The target is a DUF2188 domain-containing protein from Verrucomicrobiota.

Target sequence: MTTLIEIRPHRGGWQCYEGKGVAPYFIEADAKGSAIDYATNRMKGRTGEIRVYDAAGAIERTIAFDGCR

Starting nanobody, numbered sequentially rather than by an antibody scheme: QVQLQESGGGLVQAGGSLRLSCAASGRTSSILIMGWFRQAPGKEREFVAAIRWLSGSTKYVDSVKGRFTISRDNSKNTVYLEMNSLKPEDTAVYYCGANVNFTPFNDRPENYDYWGQGTQVTVSS

Predicted structure:
Amino acid sequence: MTTLIEIRPHRGGWQCYEGKGVAPYFIEADAKGSAIDYATNRMKGRTGEIRVYDAAGAIERTIAFDGCR
Amino acid sequence: QVQLQESGGGLVQAGGSLRLSCAASGRTSSILIMGWFRQAPGKEREFVAAIRWLSGSTKYVDSVKGRFTISRDNSKNTVYLEMNSLKPEDTAVYYCGANVNFTPFNDRPENYDYWGQGTQVTVSS
Repeated sequence: MTTLIEIRPHRGGWQCYEGKGVAPYFIEADAKGSAIDYATNRMKGRTGEIRVYDAAGAIERTIAFDGCR
Repeated sequence: QVQLQESGGGLVQAGGSLRLSCAASGRTSSILIMGWFRQAPGKEREFVAAIRWLSGSTKYVDSVKGRFTISRDNSKNTVYLEMNSLKPEDTAVYYCGANVNFTPFNDRPENYDYWGQGTQVTVSS
């Protein structure tokens, strides 16, 4: 099973999306860094990736996980 | 288990520069945040700077902004603190900390799970 977490800018903050029903939202001063750390912590022991998007909707960064982290 | 080893401290004249290093070993893949704190005699441990390992975002205490720079070298599992324009008030033992559990708060010592032994920085006038 592979897990995809998408991180997108939204209304001045950053929103994580993981399949249906999971969508934490970060609006503090380091919202992007917090979102990436949340997703990274959630990816512990899992296979998949985190995709970080820019304001234009393009992928800015992909962080891959092979289940060994 | 993460082990942290600071180096690079010493005695320097006011206005001088030093570069501190903190090398991480053990289960380093779990590290989310690396931070520098300092403690002067008779004072509590104070936040200096932090870097989120994956995003690279940084935070500094106001008194060091523009003078200190935190950076990382992922290939060496090492974080650095470049200290310029040093003042006698910067004299302290500097500690490296690592956080391995999610937190939005990177400037609180209670959120750091592992600590080094410290390295002394002394700035003479």

All structures and binding outcomes here are computed, not measured.

The first candidate mutates the binder with S57R and V100I. S57 in CDR2 hydrogen-bonds to target D30, while the backbone of V100 in CDR3 hydrogen-bonds to target K44. The candidate ranks far lower than the starting design, which remains the incumbent. No reliable pose emerges; arginine may be too long to replace serine's short-range bond.

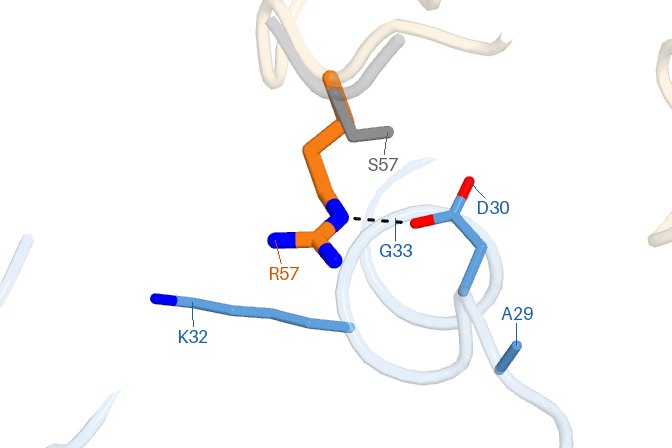
S57R near target A29, D30, K32 and G33, with the old side chain gray, the new one orange and target residues blue. Throughout, dashed lines are the polar contacts of just the one model drawn; some don't hold up in repeat predictions, and the text doesn't count them.

Next, L32D changes a CDR1 leucine resting against target T40 and N41, and S57A changes the serine bonded to target D30. Predicted binding is far worse, with no dependable placement. Burying a charge and deleting a hydrogen-bonding hydroxyl could each be costly.

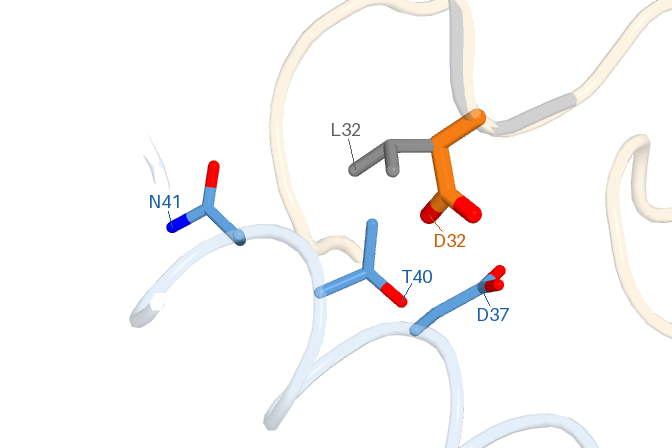
L32D, overlaid on the earlier pose, near target D37, T40 and N41.

S30D, I33K and N106F alter little-used binder positions: I33 grazes target D37, and the others have no consistent contact. The modelled interface improves, making this the incumbent. Binder D30 now lies against target K44, K33 forms a salt bridge with target D37, and F106 brushes target D30. Complementary charges plausibly help, though no mutation can be credited alone.

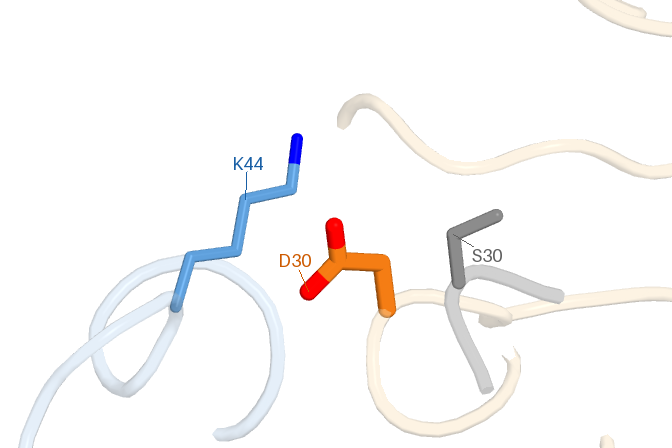
S30D beside target K44.

The following candidate carries S29D and N101Y. Binder S29 sits against target R69, and N101 lightly touches target N41 and K44. It scores below the incumbent. D29 only skims the arginine and Y101 adds no contact, suggesting that a nearby opposite charge is not enough.

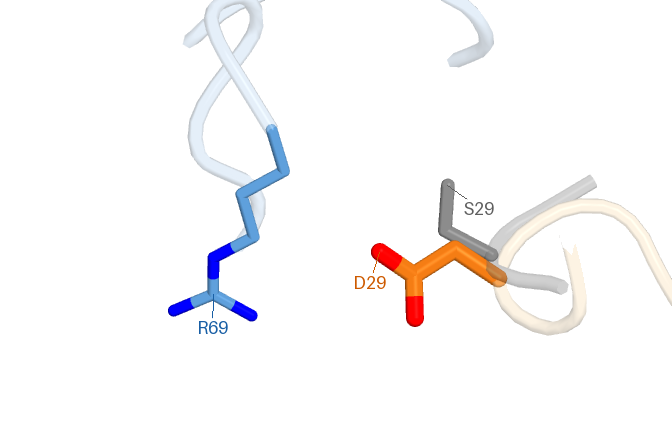
S29D beside target R69.

F102W replaces a CDR3 ring nestled among target F26, S34, D37, Y38 and N41, while P104I replaces a proline grazing target S34. A weaker binder is expected. W102 gains a backbone hydrogen bond to target N41 but loses F26 and S34, and I104 merely brushes target E28. The larger ring probably fits less well.

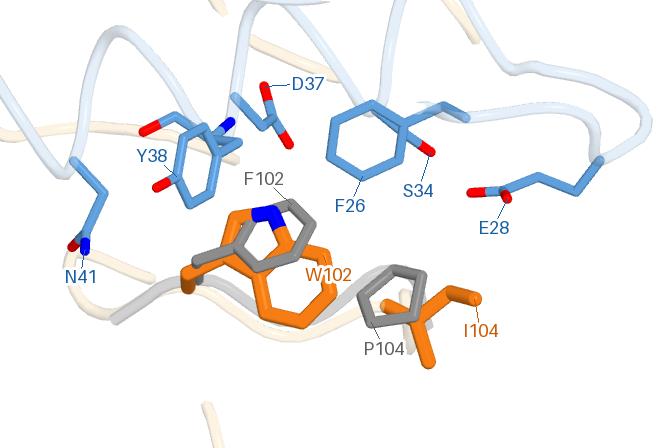
F102W and P104I with target F26, E28, S34, D37, Y38 and N41.

D30S restores serine where the binder meets target K44. It comes with L54Y, at a CDR2 leucine that contacts target T40 and I63 and bonds through its backbone to target R61. The candidate ranks lower. Y54 keeps those contacts, but S30 scarcely reaches the lysine, so losing the aspartate is a plausible cause.

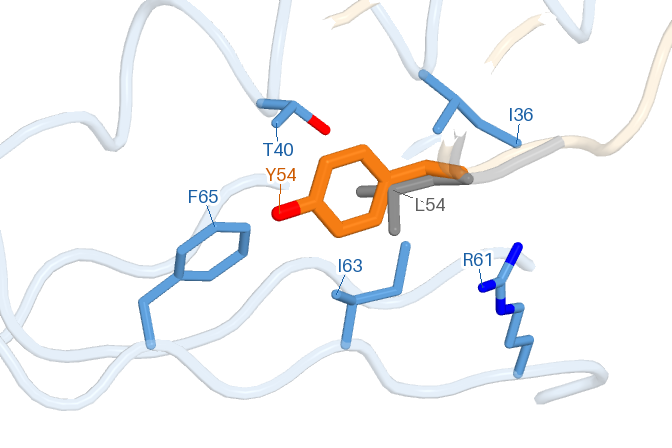
L54Y with target I36, T40, R61, I63 and F65.

S57G and F102V shrink the serine bonded to target D30 and the ring beside target F26 and Y38. The modelled interface deteriorates sharply, and the binder cannot be placed with confidence. Glycine lacks the hydroxyl, and valine probably cannot cover the ring's broad footprint.

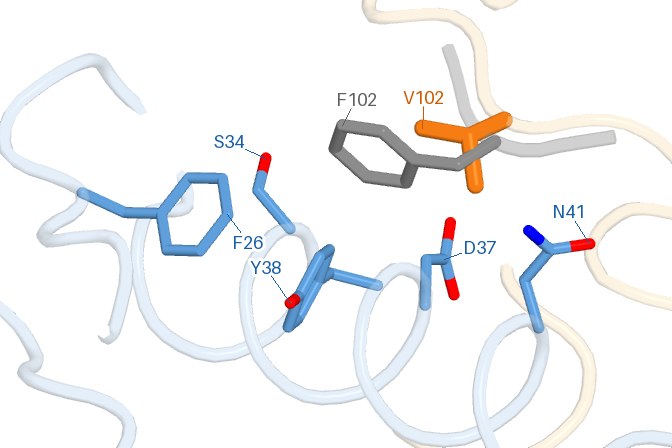
F102V with target F26, S34, D37, Y38 and N41.

R27D, S29Q and L32Q all fall in CDR1. In the incumbent, R27 grazes target R69, S29 rests against it, and L32 contacts target D37, T40 and N41. This candidate scores far below it. Q32 hydrogen-bonds to the backbone of target D37 but leaves T40 and N41. D27 has no lasting contact, Q29 only skims target R69, and binder D30 loses target K44. One new bond apparently cannot repay so much lost packing.

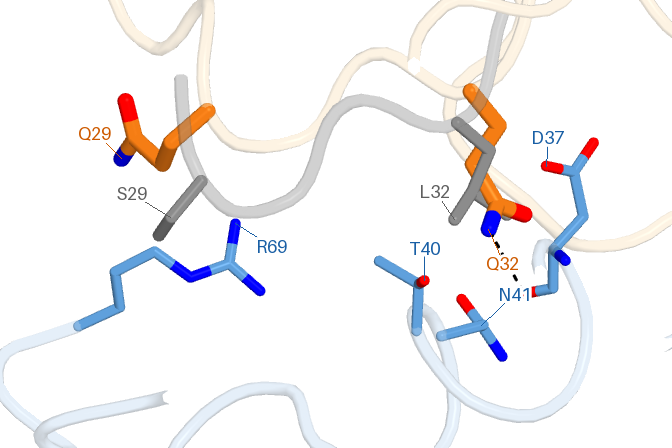
L32Q and S29Q with target D37, T40, N41 and R69.

L32Y and V100I enlarge the leucine beside target D37, T40 and N41 and the valine whose backbone bonds to target K44. The pair is predicted to bind far worse. No trustworthy pose shows why, although the extra bulk may disturb how the loops settle.

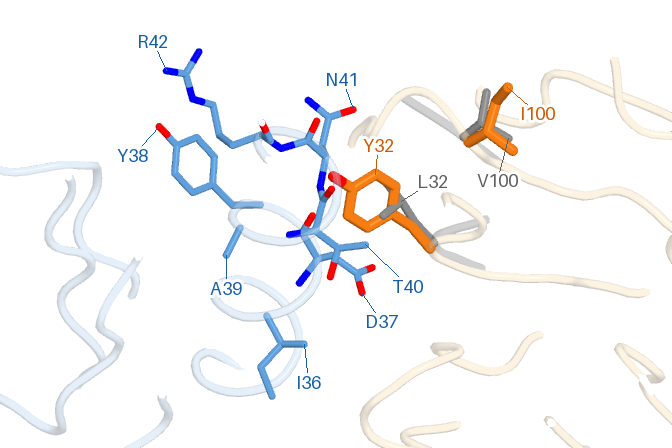
L32Y and V100I, overlaid on the earlier pose, with target residues I36 through R42.

L54R and F102Q put polar side chains in place of the leucine against target T40 and I63 and the ring spanning target F26 to N41. The candidate ranks lower. R54 keeps the leucine's contacts and also reaches target F65. Q102 bonds to the backbone of target Y38 but loses F26, S34 and N41, while binder S29 loses target R69. Reduced coverage at position 102 may outweigh the gains.

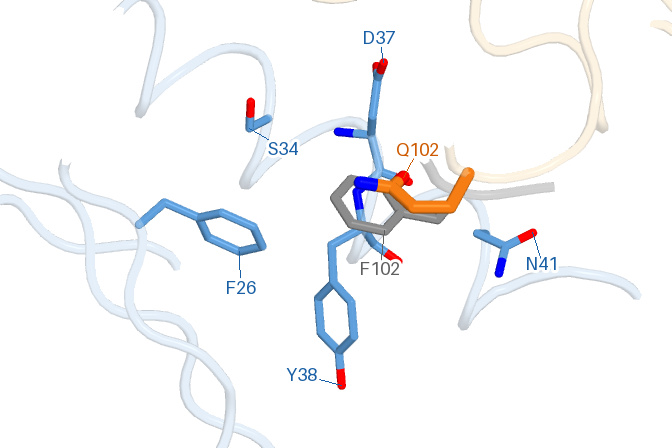
F102Q with target F26, S34, D37, Y38 and N41.

W53L changes a tryptophan with no consistent target contact, and L54I reshapes the leucine beside target T40 and I63. This candidate is expected to be a stronger binder and becomes the incumbent. L53 still has no stable contact, while I54 trades target I63 for I36, keeping T40 and the backbone bond to R61. Binder D30 gains a backbone hydrogen bond to target K44, and F106 settles against target D30, although K33 loses its salt bridge. The gain may reflect better seating of the whole binder.

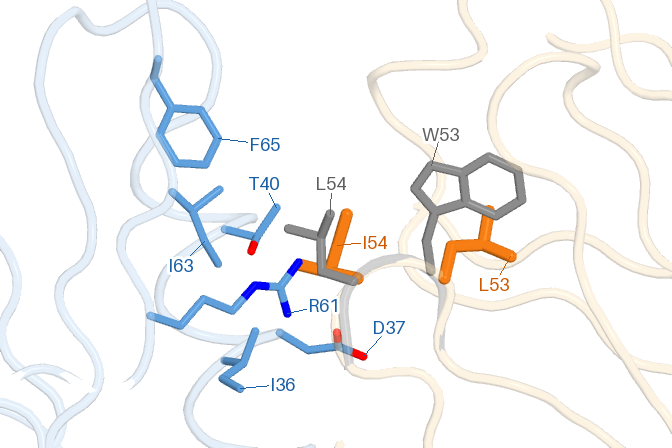
L54I and W53L with target I36, D37, T40, R61, I63 and F65.

L32F and R52Y introduce aromatic rings. L32 contacts target T40 and N41; R52, in CDR2, forms salt bridges with target D30 and D37, lies against G33 and hydrogen-bonds to S34. The result scores far below the incumbent and has no credible pose. Tyrosine cannot pair with the acids as arginine does, a likely contributor.

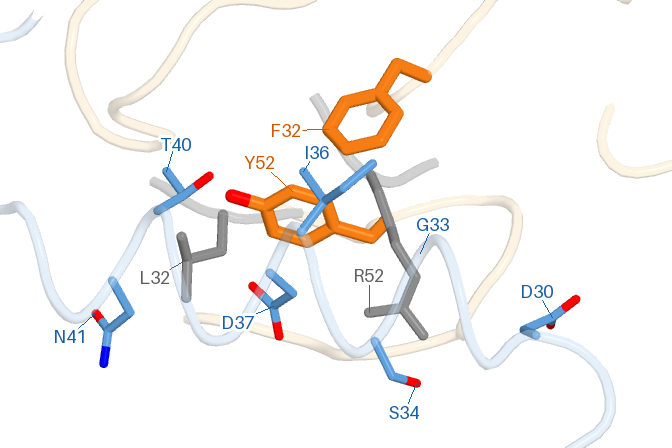
R52Y and L32F with target D30, G33, S34, I36, D37, T40 and N41.

L32Y returns with V100E, again changing the residues that meet target T40, N41 and K44. The modelled interface deteriorates greatly. Y32 spreads across target D37, T40, N41 and K44, and binder R52 gains packing against target S34. However, E100 hardly reaches target K44, and the backbone bonds from binder positions 30 and 100 both disappear. Precise loop geometry seems to matter more than added contact or charge.

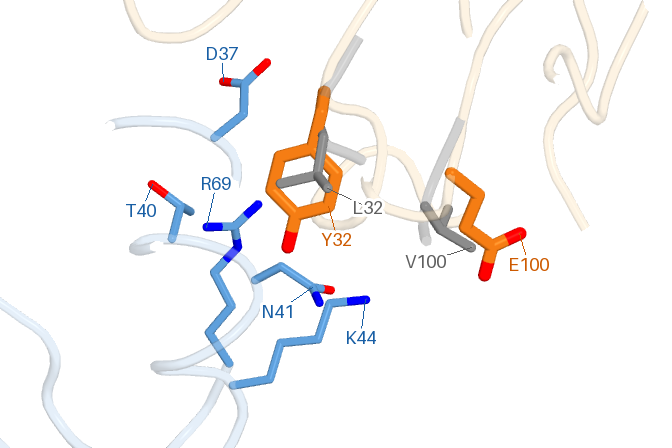
L32Y and V100E with target D37, T40, N41, K44 and R69.

R52E, V100Q and F102N alter the arginine paired with target D30 and D37, the valine bonded to target K44, and the ring beside target Y38. A far weaker binder is expected, and its position is unresolved. Glutamate would likely repel the target's acids, while asparagine offers little nonpolar surface.

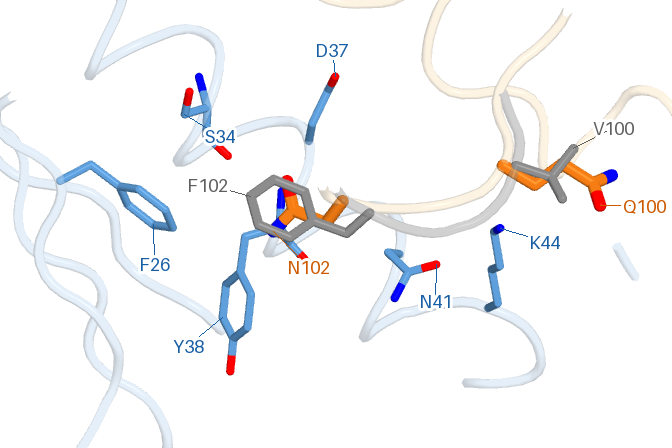
F102N and V100Q, overlaid on the earlier pose, with target F26, S34, D37, Y38, N41 and K44.

R52G, I54R and S55N rework CDR2, where R52 pairs with the target's acids, I54 contacts target I36, T40 and R61, and S55 leans on target I36. The candidate ranks far lower, without a reliable pose. An earlier candidate with arginine at 54 remained docked, so losing R52 is the stronger suspect.

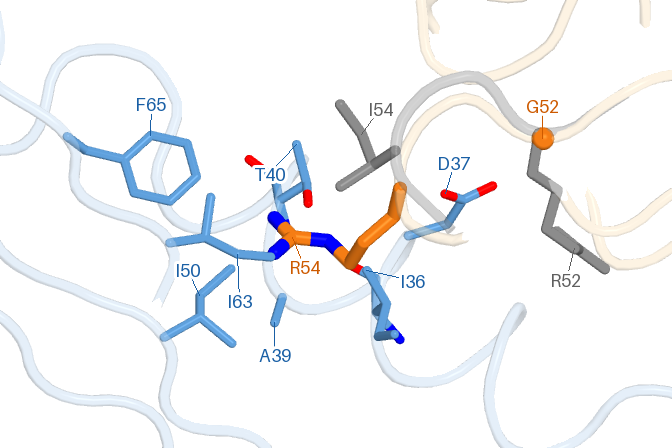
I54R and R52G, overlaid on the earlier pose, with target I36, D37, A39, T40, I50, I63 and F65.

S29N, I54A and F102K replace the serine grazing target R69, the isoleucine against target I36 and T40, and the ring beside target F26 and Y38. Predicted binding is far worse, and no convincing complex forms. Trimming one hydrophobic contact while putting a charge into another probably leaves too little packing.

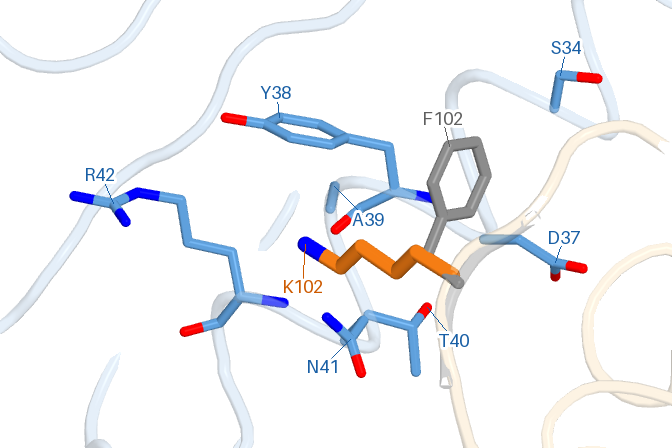
F102K, overlaid on the earlier pose, with target S34 and D37 through R42.

L32E and F102H change the leucine against target T40 and N41 and the phenylalanine that also meets N41. This candidate scores far below the incumbent, with an uncertain pose. Glutamate would bring negative charge near target D37, and histidine's smaller, more polar ring may be a poor substitute.

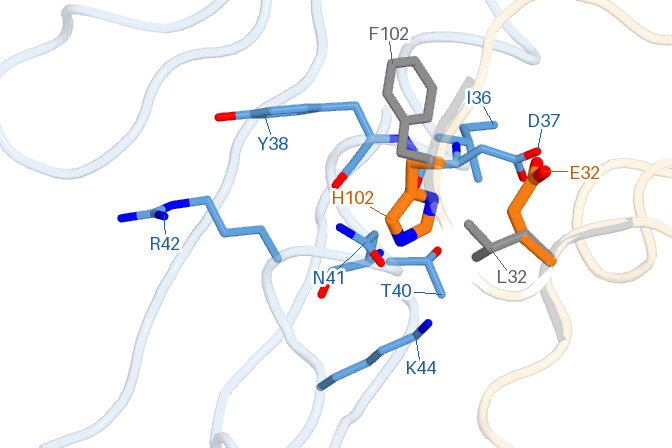
F102H and L32E, overlaid on the earlier pose, with target I36, D37, Y38, T40, N41, R42 and K44.

The best design carries S30D, I33K, W53L, L54I and N106F. It ranks far higher than the start and has a confidently predicted interface.

Final sequence: QVQLQESGGGLVQAGGSLRLSCAASGRTSDILKMGWFRQAPGKEREFVAAIRLISGSTKYVDSVKGRFTISRDNSKNTVYLEMNSLKPEDTAVYYCGANVNFTPFFDRPENYDYWGQGTQVTVSS

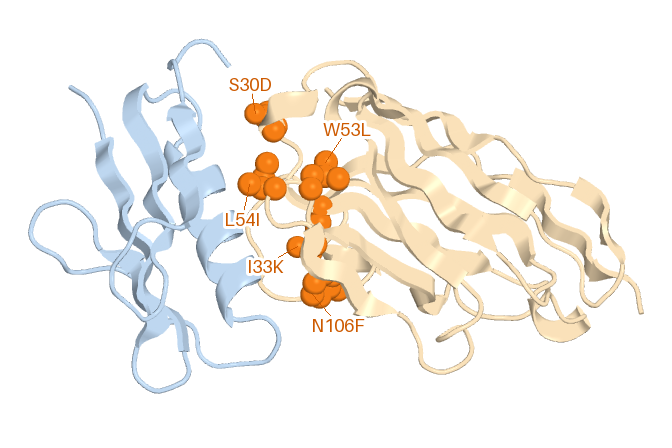
The final complex, with the target pale blue, the binder pale orange and side chains differing from the start as orange spheres.

The predictions favor a binder that covers the target helix around G33 to N41 and holds the loops at either end. Phenylalanine at binder position 102 and leucine at 32 supply nonpolar packing, arginine at 52 pairs with target D30 and D37, serine at 57 bonds to target D30, and valine at 100 presents its backbone to target K44. Every candidate altering these positions ranks lower, though always with other mutations present.

Around this core, the models favor binder D30 beside target K44, an aliphatic I54 and a small S55 against target I36, and an aromatic F106 against target D30. They disfavor polar or aromatic replacements for L32, reshaping F102, removing the charge of R52 or the hydroxyl of S57, and adding bulk or charge at the expense of the backbone bonds to target K44.